Mutating a nanobody against a Mariprofundus PH domain-containing protein

The starting design is a 120-residue nanobody (VHH), modelled against two helical stretches and the adjoining loops of a PH domain-containing protein from Mariprofundus. Nothing here was measured: both the structures and the effects on binding are computational predictions.

Target sequence: MPESQSTFIWYHAENLNMSEMKKWLKLVKEQTGAECRLYVRRKEGKTTFMESYADISPATTMAIEGLAAAHPLFNGISRRAESFLRIDEL

Starting nanobody: QVQLVETGGGLVQAGGSLRLSCAASGNISRVLYMGWFRQAPGKQRELVAAIYRGGITSYADSVKGRFTISRDNTKGSVYLQMNSLKPEDTAVYYCAALVSISSNTLRDYWGRGTQVTVSS

The predicted pose of the binder on its target:
């Protein structure tokens, strides 16, 4: 069932190389067409990254996570995906 | 437009093998990835295996080492070889393709699905 949603994928990682992150996001765009907006939070010695993908299908979310599972950058990193339907402006 | 048709489903005993085929027709030159998804009754649809441009493949943990995805690039056909089948592999299996319609427009295409039933 193709349905547009916004998908947020977050993970804790202390030593990710930003050059490798840029290559990762480029690979995602090339292989799935999905454009990411990347966020980071640093709090109490923890670093959390969040990949944000607006208006992608559930199948594309699964394909992104499939691509990540095959990618050595995320070895030992637990990615958590959450998807939401966008509520039009309030 | 892309049409996808799955074949190869059926009833098989546990430990057996099946090979699913997905025939793609239409404008297949803009396909970014193709994959197999499955849905068992009462469960959410899950990605089983995907094949991306450049030959990158990915698999669900539950099927690694048992299932192999492959593609005939000239025909745009995708196959799923399923070995060592288990009752928990029972589901409707769907072929899907993501197609770049334009530089900013993507479209998912889905087959109608094929039933795989693994008896113990």
């Amino acid at each position: 069932m193709p349905e547009s949603q916004s998908t947020f994928i977050w993970y804790h990682a202390e030593n990710l190389n930003m050059s490798e992150m840029k290559k990762w996001l480029k690979l995602v765009k090339e292989q799935t067409g999905a454009e990411c907006r990347l966020y980071v939070r640093r709090k109490e010695g923890k670093t959390t990254f969040m990949e944000s993908y607006a208006d992608i299908s559930p199948a594309t979310t699964m394909a992104i996570e499939g691509l990540a599972a095959a990618h050595p950058l995320f070895n030992g990193i637990s990615r958590r995906a959450e998807s939401f339907l966008r509520i039009d402006e309030l | 437009q892309v049409q996808l048709v799955e074949t190869g489903g059926g009833l098989v005993q546990a430990g057996g093998s099946l090979r699913l085929s997905c025939a793609a027709s239409g404008n297949i030159s803009r396909v970014l990835y193709m994959g197999w998804f499955r849905q068992a009754p009462g469960k959410q649809r899950e990605l089983v295996a995907a094949i991306y441009r450049g030959g990158i493949t990915s698999y669900a943990d539950s099927v690694k080492g048992r299932f192999t995805i492959s593609r005939d690039n000239t025909k745009g056909s995708v196959y799923l070889q399923m070995n060592s089948l288990k009752p928990e592999d029972t589901a409707v299996y769907y072929c899907a393709a993501l197609v770049s319609i334009s530089s900013n427009t993507l479209r998912d295409y889905w087959g109608r699905g094929t039933q795989v039933t693994v008896s113990s």

Residues are numbered sequentially along each chain, not by an antibody scheme. The nanobody's CDR2 lies across target Q31, A63, G66 and L67. CDR1 meets target T32, A59 and A63, while CDR3 reaches target T32, G33 and S57. Framework residues F37, L47 and W110 cover target A59 and M62. Each variant is made from the parent sequence, meaning the best design so far, and all mutations are in the nanobody.

1. D108E lengthens a CDR3 aspartate that hydrogen-bonds to target S57. The variant will presumably bind far more weakly than the parent sequence, and is set aside. The model finds no reliable placement for it. Because the charge is unchanged, the likely problem is reach: an extra methylene may carry the carboxylate past the serine.

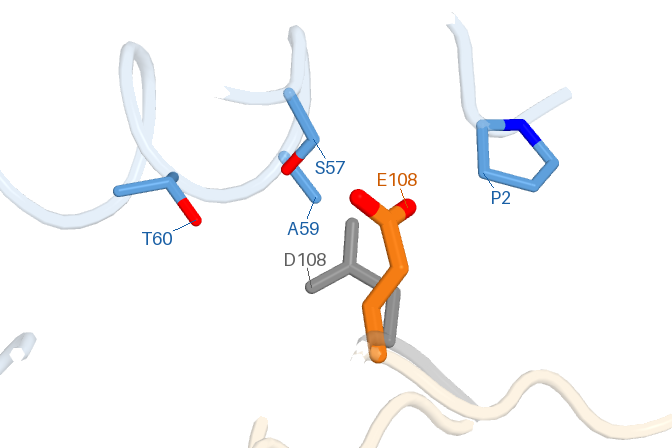
D108E overlaid on the earlier design's pose, with the old side chain gray, the new one orange, and target P2, S57, A59 and T60 blue. In every panel, a dashed line is a polar contact in that particular model; only those that persist from model to model count as bonds in the text.

2. L98H replaces a CDR3 leucine resting against target T32. Set against the parent sequence, this variant is a stronger predicted binder, and it becomes the new parent. Histidine keeps the contact and adds a hydrogen bond to the T32 backbone, although nanobody Y33 loses its bond to the target A59 backbone. A polar ring may suit this partly polar spot better than leucine does.

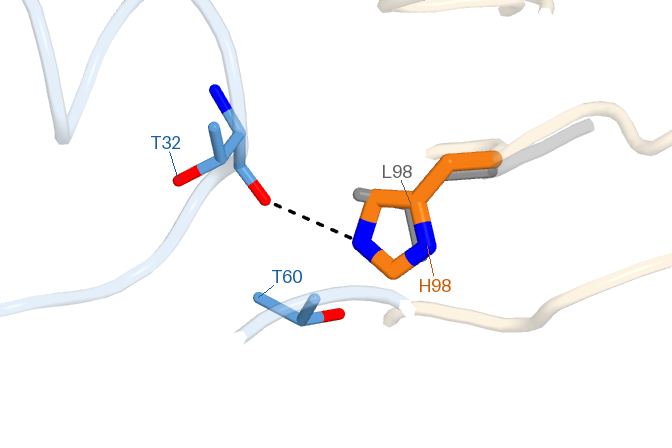
L98H beside target T32 and T60.

3. Y52H alters a CDR2 tyrosine that lies against target Q31, A63 and L67 and hydrogen-bonds to the backbone of the last two. Versus the parent sequence, the variant is probably much the weaker binder, and it is dropped. Its position on the target becomes uncertain. Histidine is aromatic but shorter, and may be unable to fill the space while reaching the helix backbone.

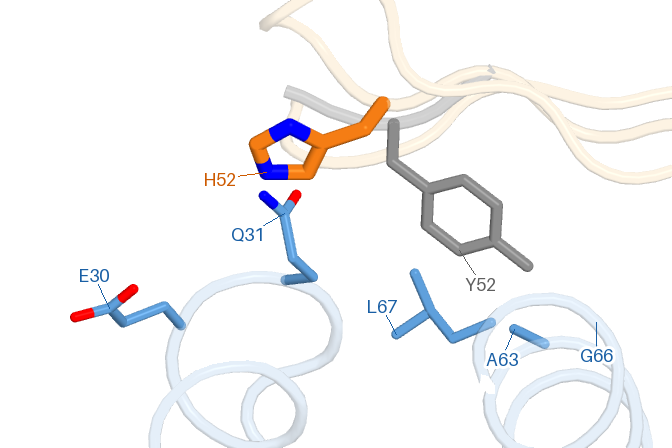
Y52H on the earlier design's pose, with target Q31, A63, G66 and L67.

4. H98G removes the CDR3 side chain that touches target T32 and bonds to its backbone. The likely result is little change in binding, so H98 stays. Glycine makes no lasting contact, but nanobody L106 now meets T32 and may compensate. Histidine therefore seems dispensable, and its earlier gain may have come partly from removing leucine.

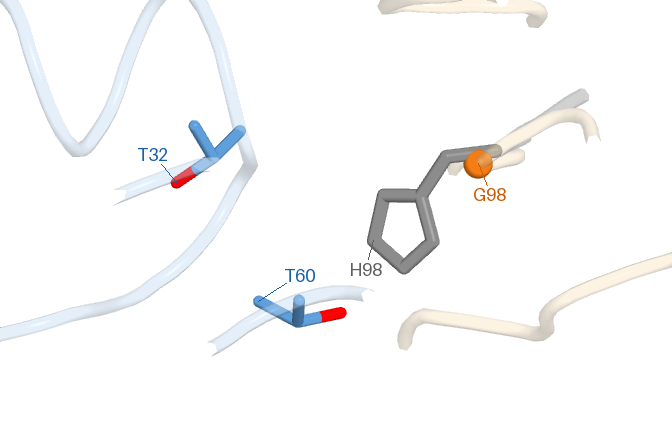
H98G beside target T32 and T60.

5. Y52V and R53Y change neighboring CDR2 residues: the tyrosine spanning target Q31, A63 and L67, and an arginine whose backbone bonds to Q31. Per the model, the pair severely impairs recognition of the target and is not kept. No dependable complex emerges. Valine has neither tyrosine's reach nor its hydroxyl, but the two mutations cannot be judged separately.

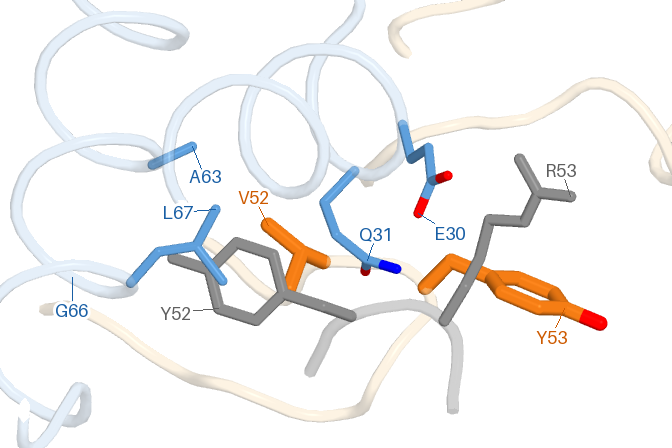
Y52V and R53Y near target E30, Q31, A63 and L67.

6. L32I swaps a CDR1 leucine, which in the parent sequence touches target Q31 and T32, for its isomer. Affinity will probably decrease, so leucine remains. Isoleucine touches the same two residues, while nanobody H98 no longer nestles against T32. The contacts explain little here; branching close to the backbone may fit the loop less well.

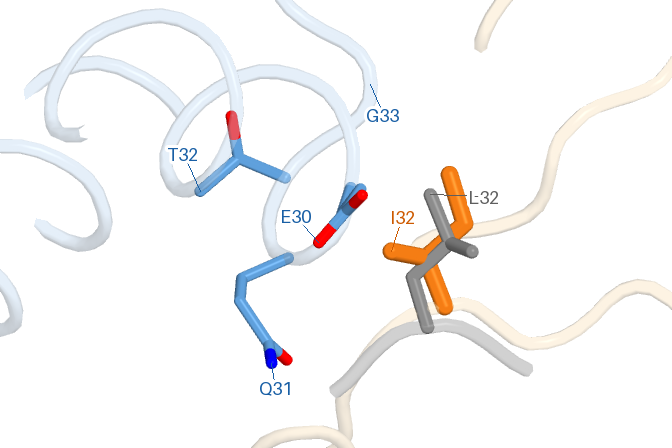
L32I beside target E30, Q31, T32 and G33.

7. L32K and Y52R put positive charges in place of the CDR1 leucine on target Q31 and T32 and the CDR2 tyrosine on target Q31, A63 and L67. This variant will presumably show far weaker binding than the parent sequence, and is discarded. The model cannot dock it with confidence. Flexible, charged chains may be poor substitutes on these uncharged residues, though either mutation could be responsible.

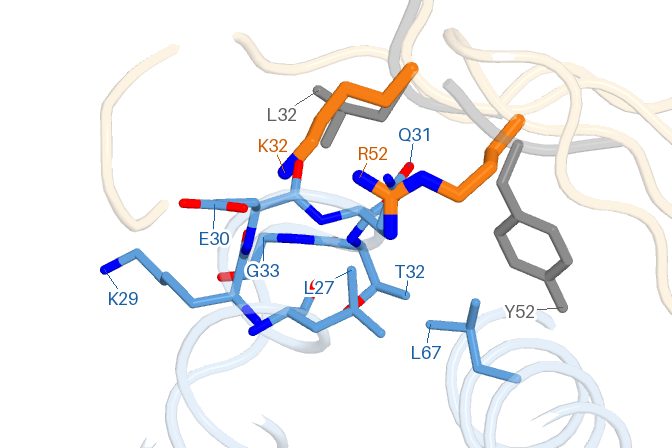
L32K and Y52R on the earlier design's pose, with target E30, Q31, T32 and L67.

8. L32M and D108Q alter the leucine against target Q31 and T32 and the aspartate bonded to target S57. The variant is predicted to be a much weaker binder than the parent sequence, which stands. No clear binding arrangement is found. Glutamine, like glutamate in variant 1, is longer than aspartate, and it also lacks the charge. That could suffice, but methionine may contribute.

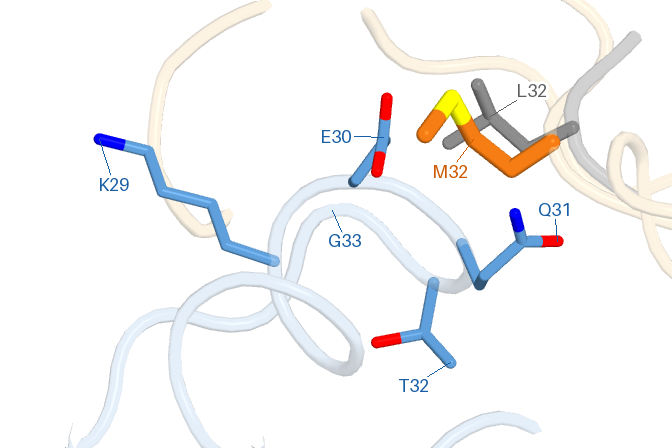
L32M beside target Q31, T32 and G33.

9. Y33L and Y52F replace two tyrosines, the first lying on target T32 and A63, the second bonded to the backbone of target A63 and L67. Versus the parent sequence, this variant is probably the weaker binder by far, and neither mutation is retained. Its placement is unresolved. Phenylalanine lacks the hydroxyl for those bonds and leucine gives up a ring, but their shares of the loss are unknown.

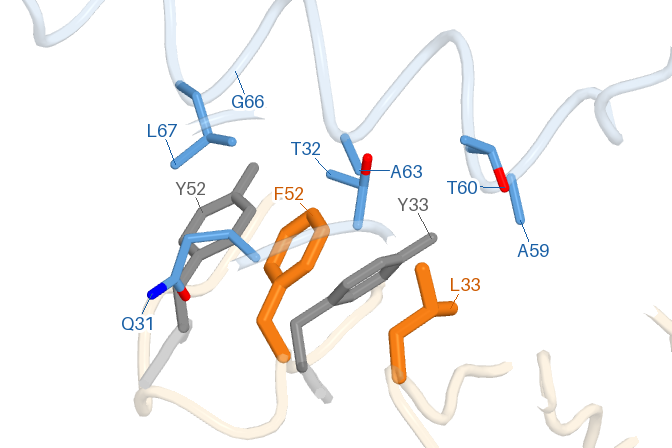
Y33L and Y52F among target T32, T60, A63 and L67.

10. Y52M and D108E change the tyrosine on target Q31, A63 and L67 together with the aspartate that meets target S57. In short, binding is likely much worse, and the parent sequence is unchanged. The model settles on no trustworthy orientation. D108E did as much alone, so this variant says little about methionine.

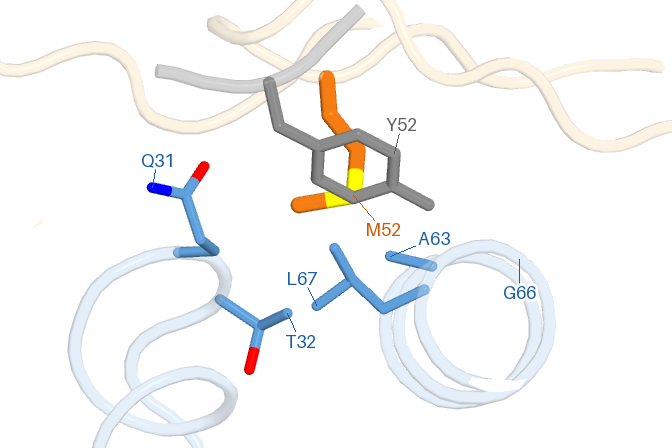
Y52M among target Q31, A63, G66 and L67.

11. S58G removes a small CDR2 side chain that sits on target G66. Per the model, this greatly impairs recognition, and serine is kept. Glycine only grazes G66. A glycine in a helix leaves a shallow hollow that serine may fill neatly. The penalty is large for so small a contact, so added flexibility in the nanobody may also matter.

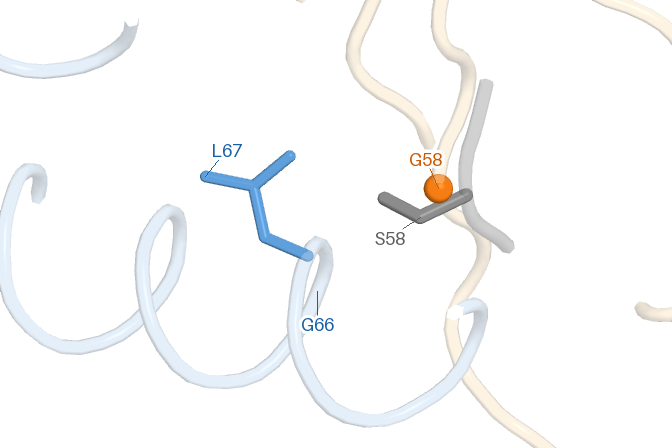
S58G beside target G66 and L67.

12. L32D places a short acidic side chain where leucine contacts target Q31 and T32. Affinity will probably fall, and the mutation is not adopted. Aspartate touches only T32. Nanobody Y33 and H98 both gain hydrogen bonds to target T60, although H98 stops resting on T32. Lost coverage of Q31, and perhaps repulsion from target E30, appear to outweigh the new bonds.

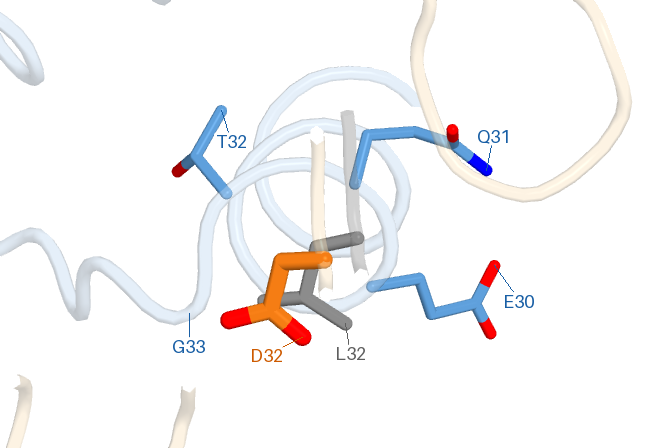
L32D beside target E30, Q31, T32 and G33.

13. Y33Q and S58K replace the tyrosine on target T32 and A63 and the serine on target G66. The variant will presumably bind far more weakly than the parent sequence, and is left behind. It yields no convincing complex. Lysine may be too long for the close approach to G66, and glutamine offers less nonpolar surface than tyrosine, but neither effect is isolated.

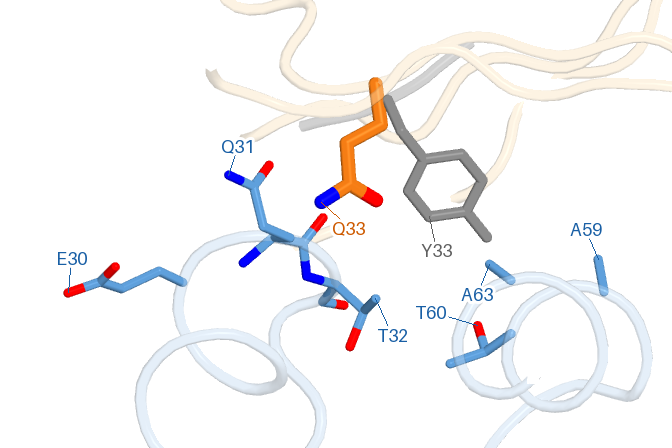
Y33Q on the earlier design's pose, with target T32, A59, T60 and A63.

14. Y33I and L106Y exchange the CDR1 tyrosine on target T32 and A63 and the CDR3 leucine on target G33. Set against the parent sequence, the variant is a roughly equivalent predicted binder, so the parent stands. Isoleucine touches target Q31 and T32, and the new tyrosine keeps the G33 contact. Both mutations may be tolerated, or one may offset the other.

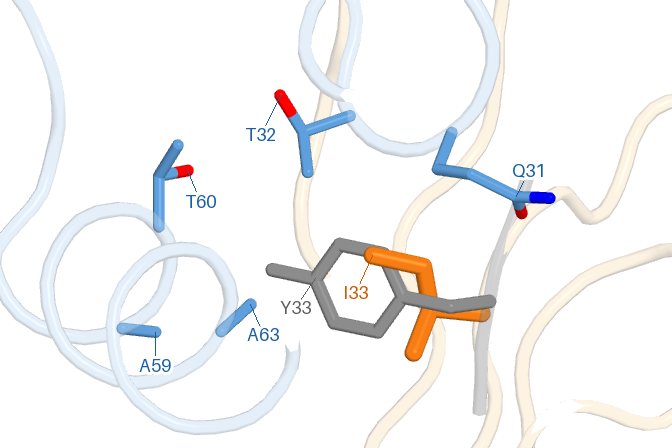
Y33I among target Q31, T32, T60 and A63.

15. R30G and L32Y alter CDR1, where the arginine has no persistent target contact and the leucine meets target Q31 and T32. Versus the parent sequence, this variant is probably the stronger binder, and both mutations are carried forward. Y32 spreads across target E30, Q31, T32 and G33, while G30 stays out of the interface. Nanobody Y33 gains a hydrogen bond to target T60, and H98 loses its packing against T32. The broad ring plausibly covers this helix end better, though glycine could help by relaxing the loop.

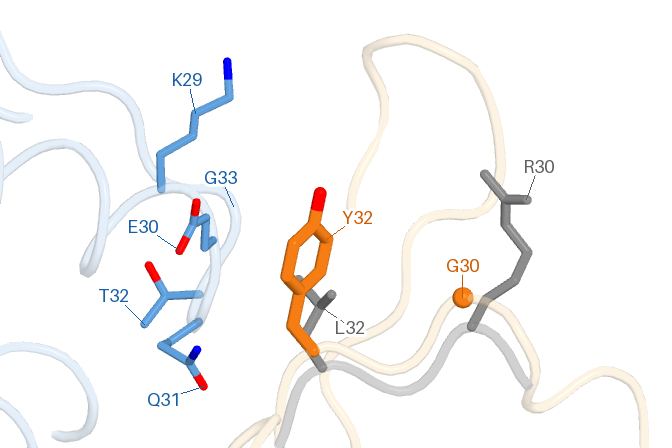
R30G and L32Y near target E30, Q31, T32 and G33.

16. G54A adds a methyl group to a CDR2 glycine that has no regular contact with the target. The likely result is better binding, and the variant becomes the parent sequence. The A54 backbone hydrogen-bonds to target Q31, as the R53 backbone already does. Alanine may restrict the loop to a shape that presents both groups to the glutamine.

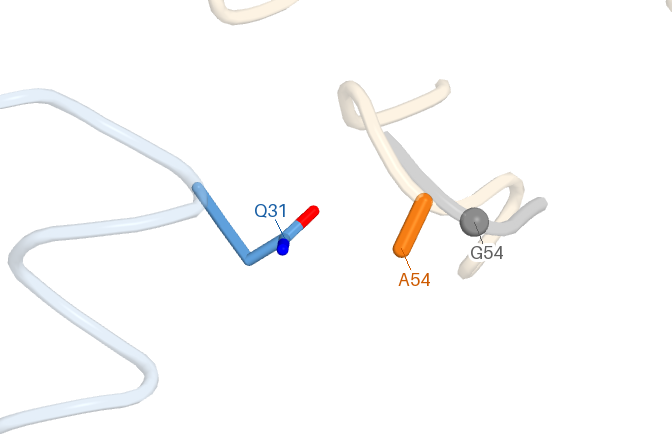
G54A beside target Q31.

17. Y33T shortens the tyrosine that now lies on target T32 and A63 and hydrogen-bonds to target T60. Per the model, recognition is sharply impaired, so tyrosine stays. Threonine bonds to the target Q31 backbone but makes none of the former contacts. It appears too short to bridge the two helical stretches.

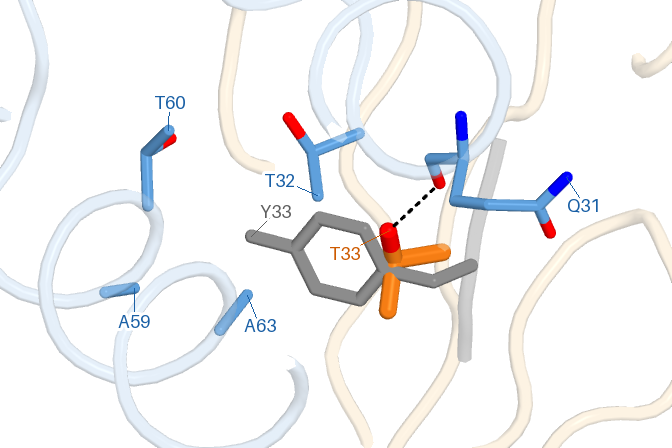
Y33T among target Q31, T32, T60 and A63.

18. Y33L puts a purely nonpolar side chain in place of the same tyrosine, between target T32, T60 and A63. Affinity will probably drop steeply, and the mutation is not taken up. Leucine still touches T32 and A63 but cannot bond to T60. Nanobody H98 gives up its bond to the target T32 backbone, instead touching A59 and bonding to the backbones of A59 and T60. The missing hydroxyl and this rearrangement may explain the loss. Isoleucine was tolerated in variant 14, but alongside L106Y and in a parent lacking the T60 bond.

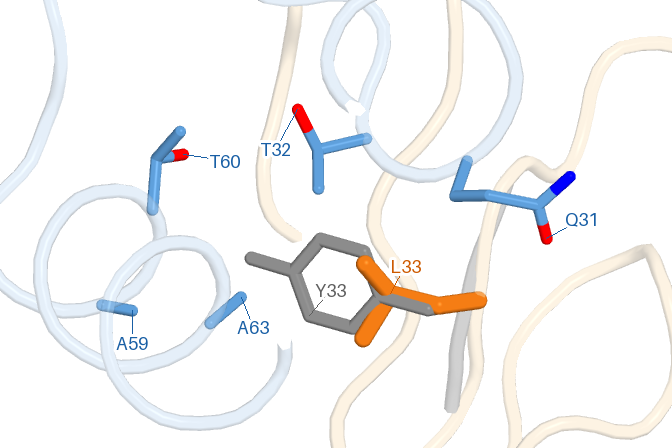
Y33L among target T32, A59, T60 and A63.

The best design overall is variant 16, carrying R30G, L32Y, G54A and L98H. Its interface is modelled with confidence, and it is predicted to bind far better than the starting design.

Final nanobody: QVQLVETGGGLVQAGGSLRLSCAASGNISGVYYMGWFRQAPGKQRELVAAIYRAGITSYADSVKGRFTISRDNTKGSVYLQMNSLKPEDTAVYYCAAHVSISSNTLRDYWGRGTQVTVSS

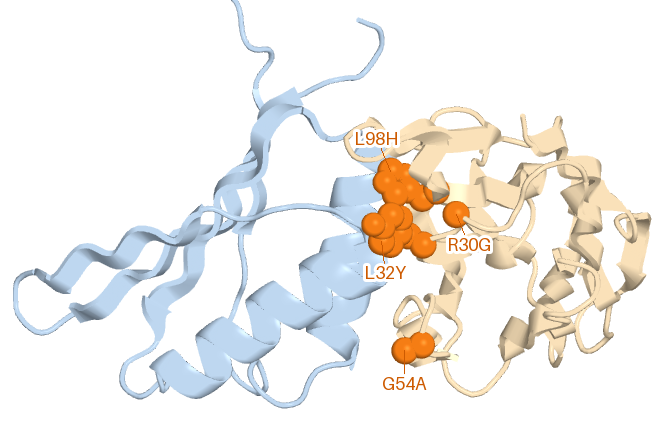
The final complex, with the target pale blue, the nanobody pale orange, and side chains that differ from the start as orange spheres.

Against this target, the predictions favor three nanobody tyrosines. Y52 lies between the helices and bonds to the backbone of target A63 and L67. Y33 links target T32 and A63 while bonding to T60, and Y32, tested only with R30G, covers target E30 through G33. Alanine is preferred to glycine at nanobody position 54, where the backbone engages target Q31. Short polar side chains suit positions 58 and 108: serine against target G66 and aspartate at target S57.

Position 98 is more forgiving, with histidine favored over leucine and glycine about as good. Nanobody F37, L47 and W110 supply nonpolar cover for target A59 and M62, and I56 for target Q31 and L67, although none was varied.

The predictions argue against replacing Y52, lengthening D108, reducing S58 to glycine, placing isoleucine or aspartate at position 32, or shrinking Y33 once it bonds to target T60. They favor close shape complementarity, and new hydrogen bonds do not necessarily make up for losing it.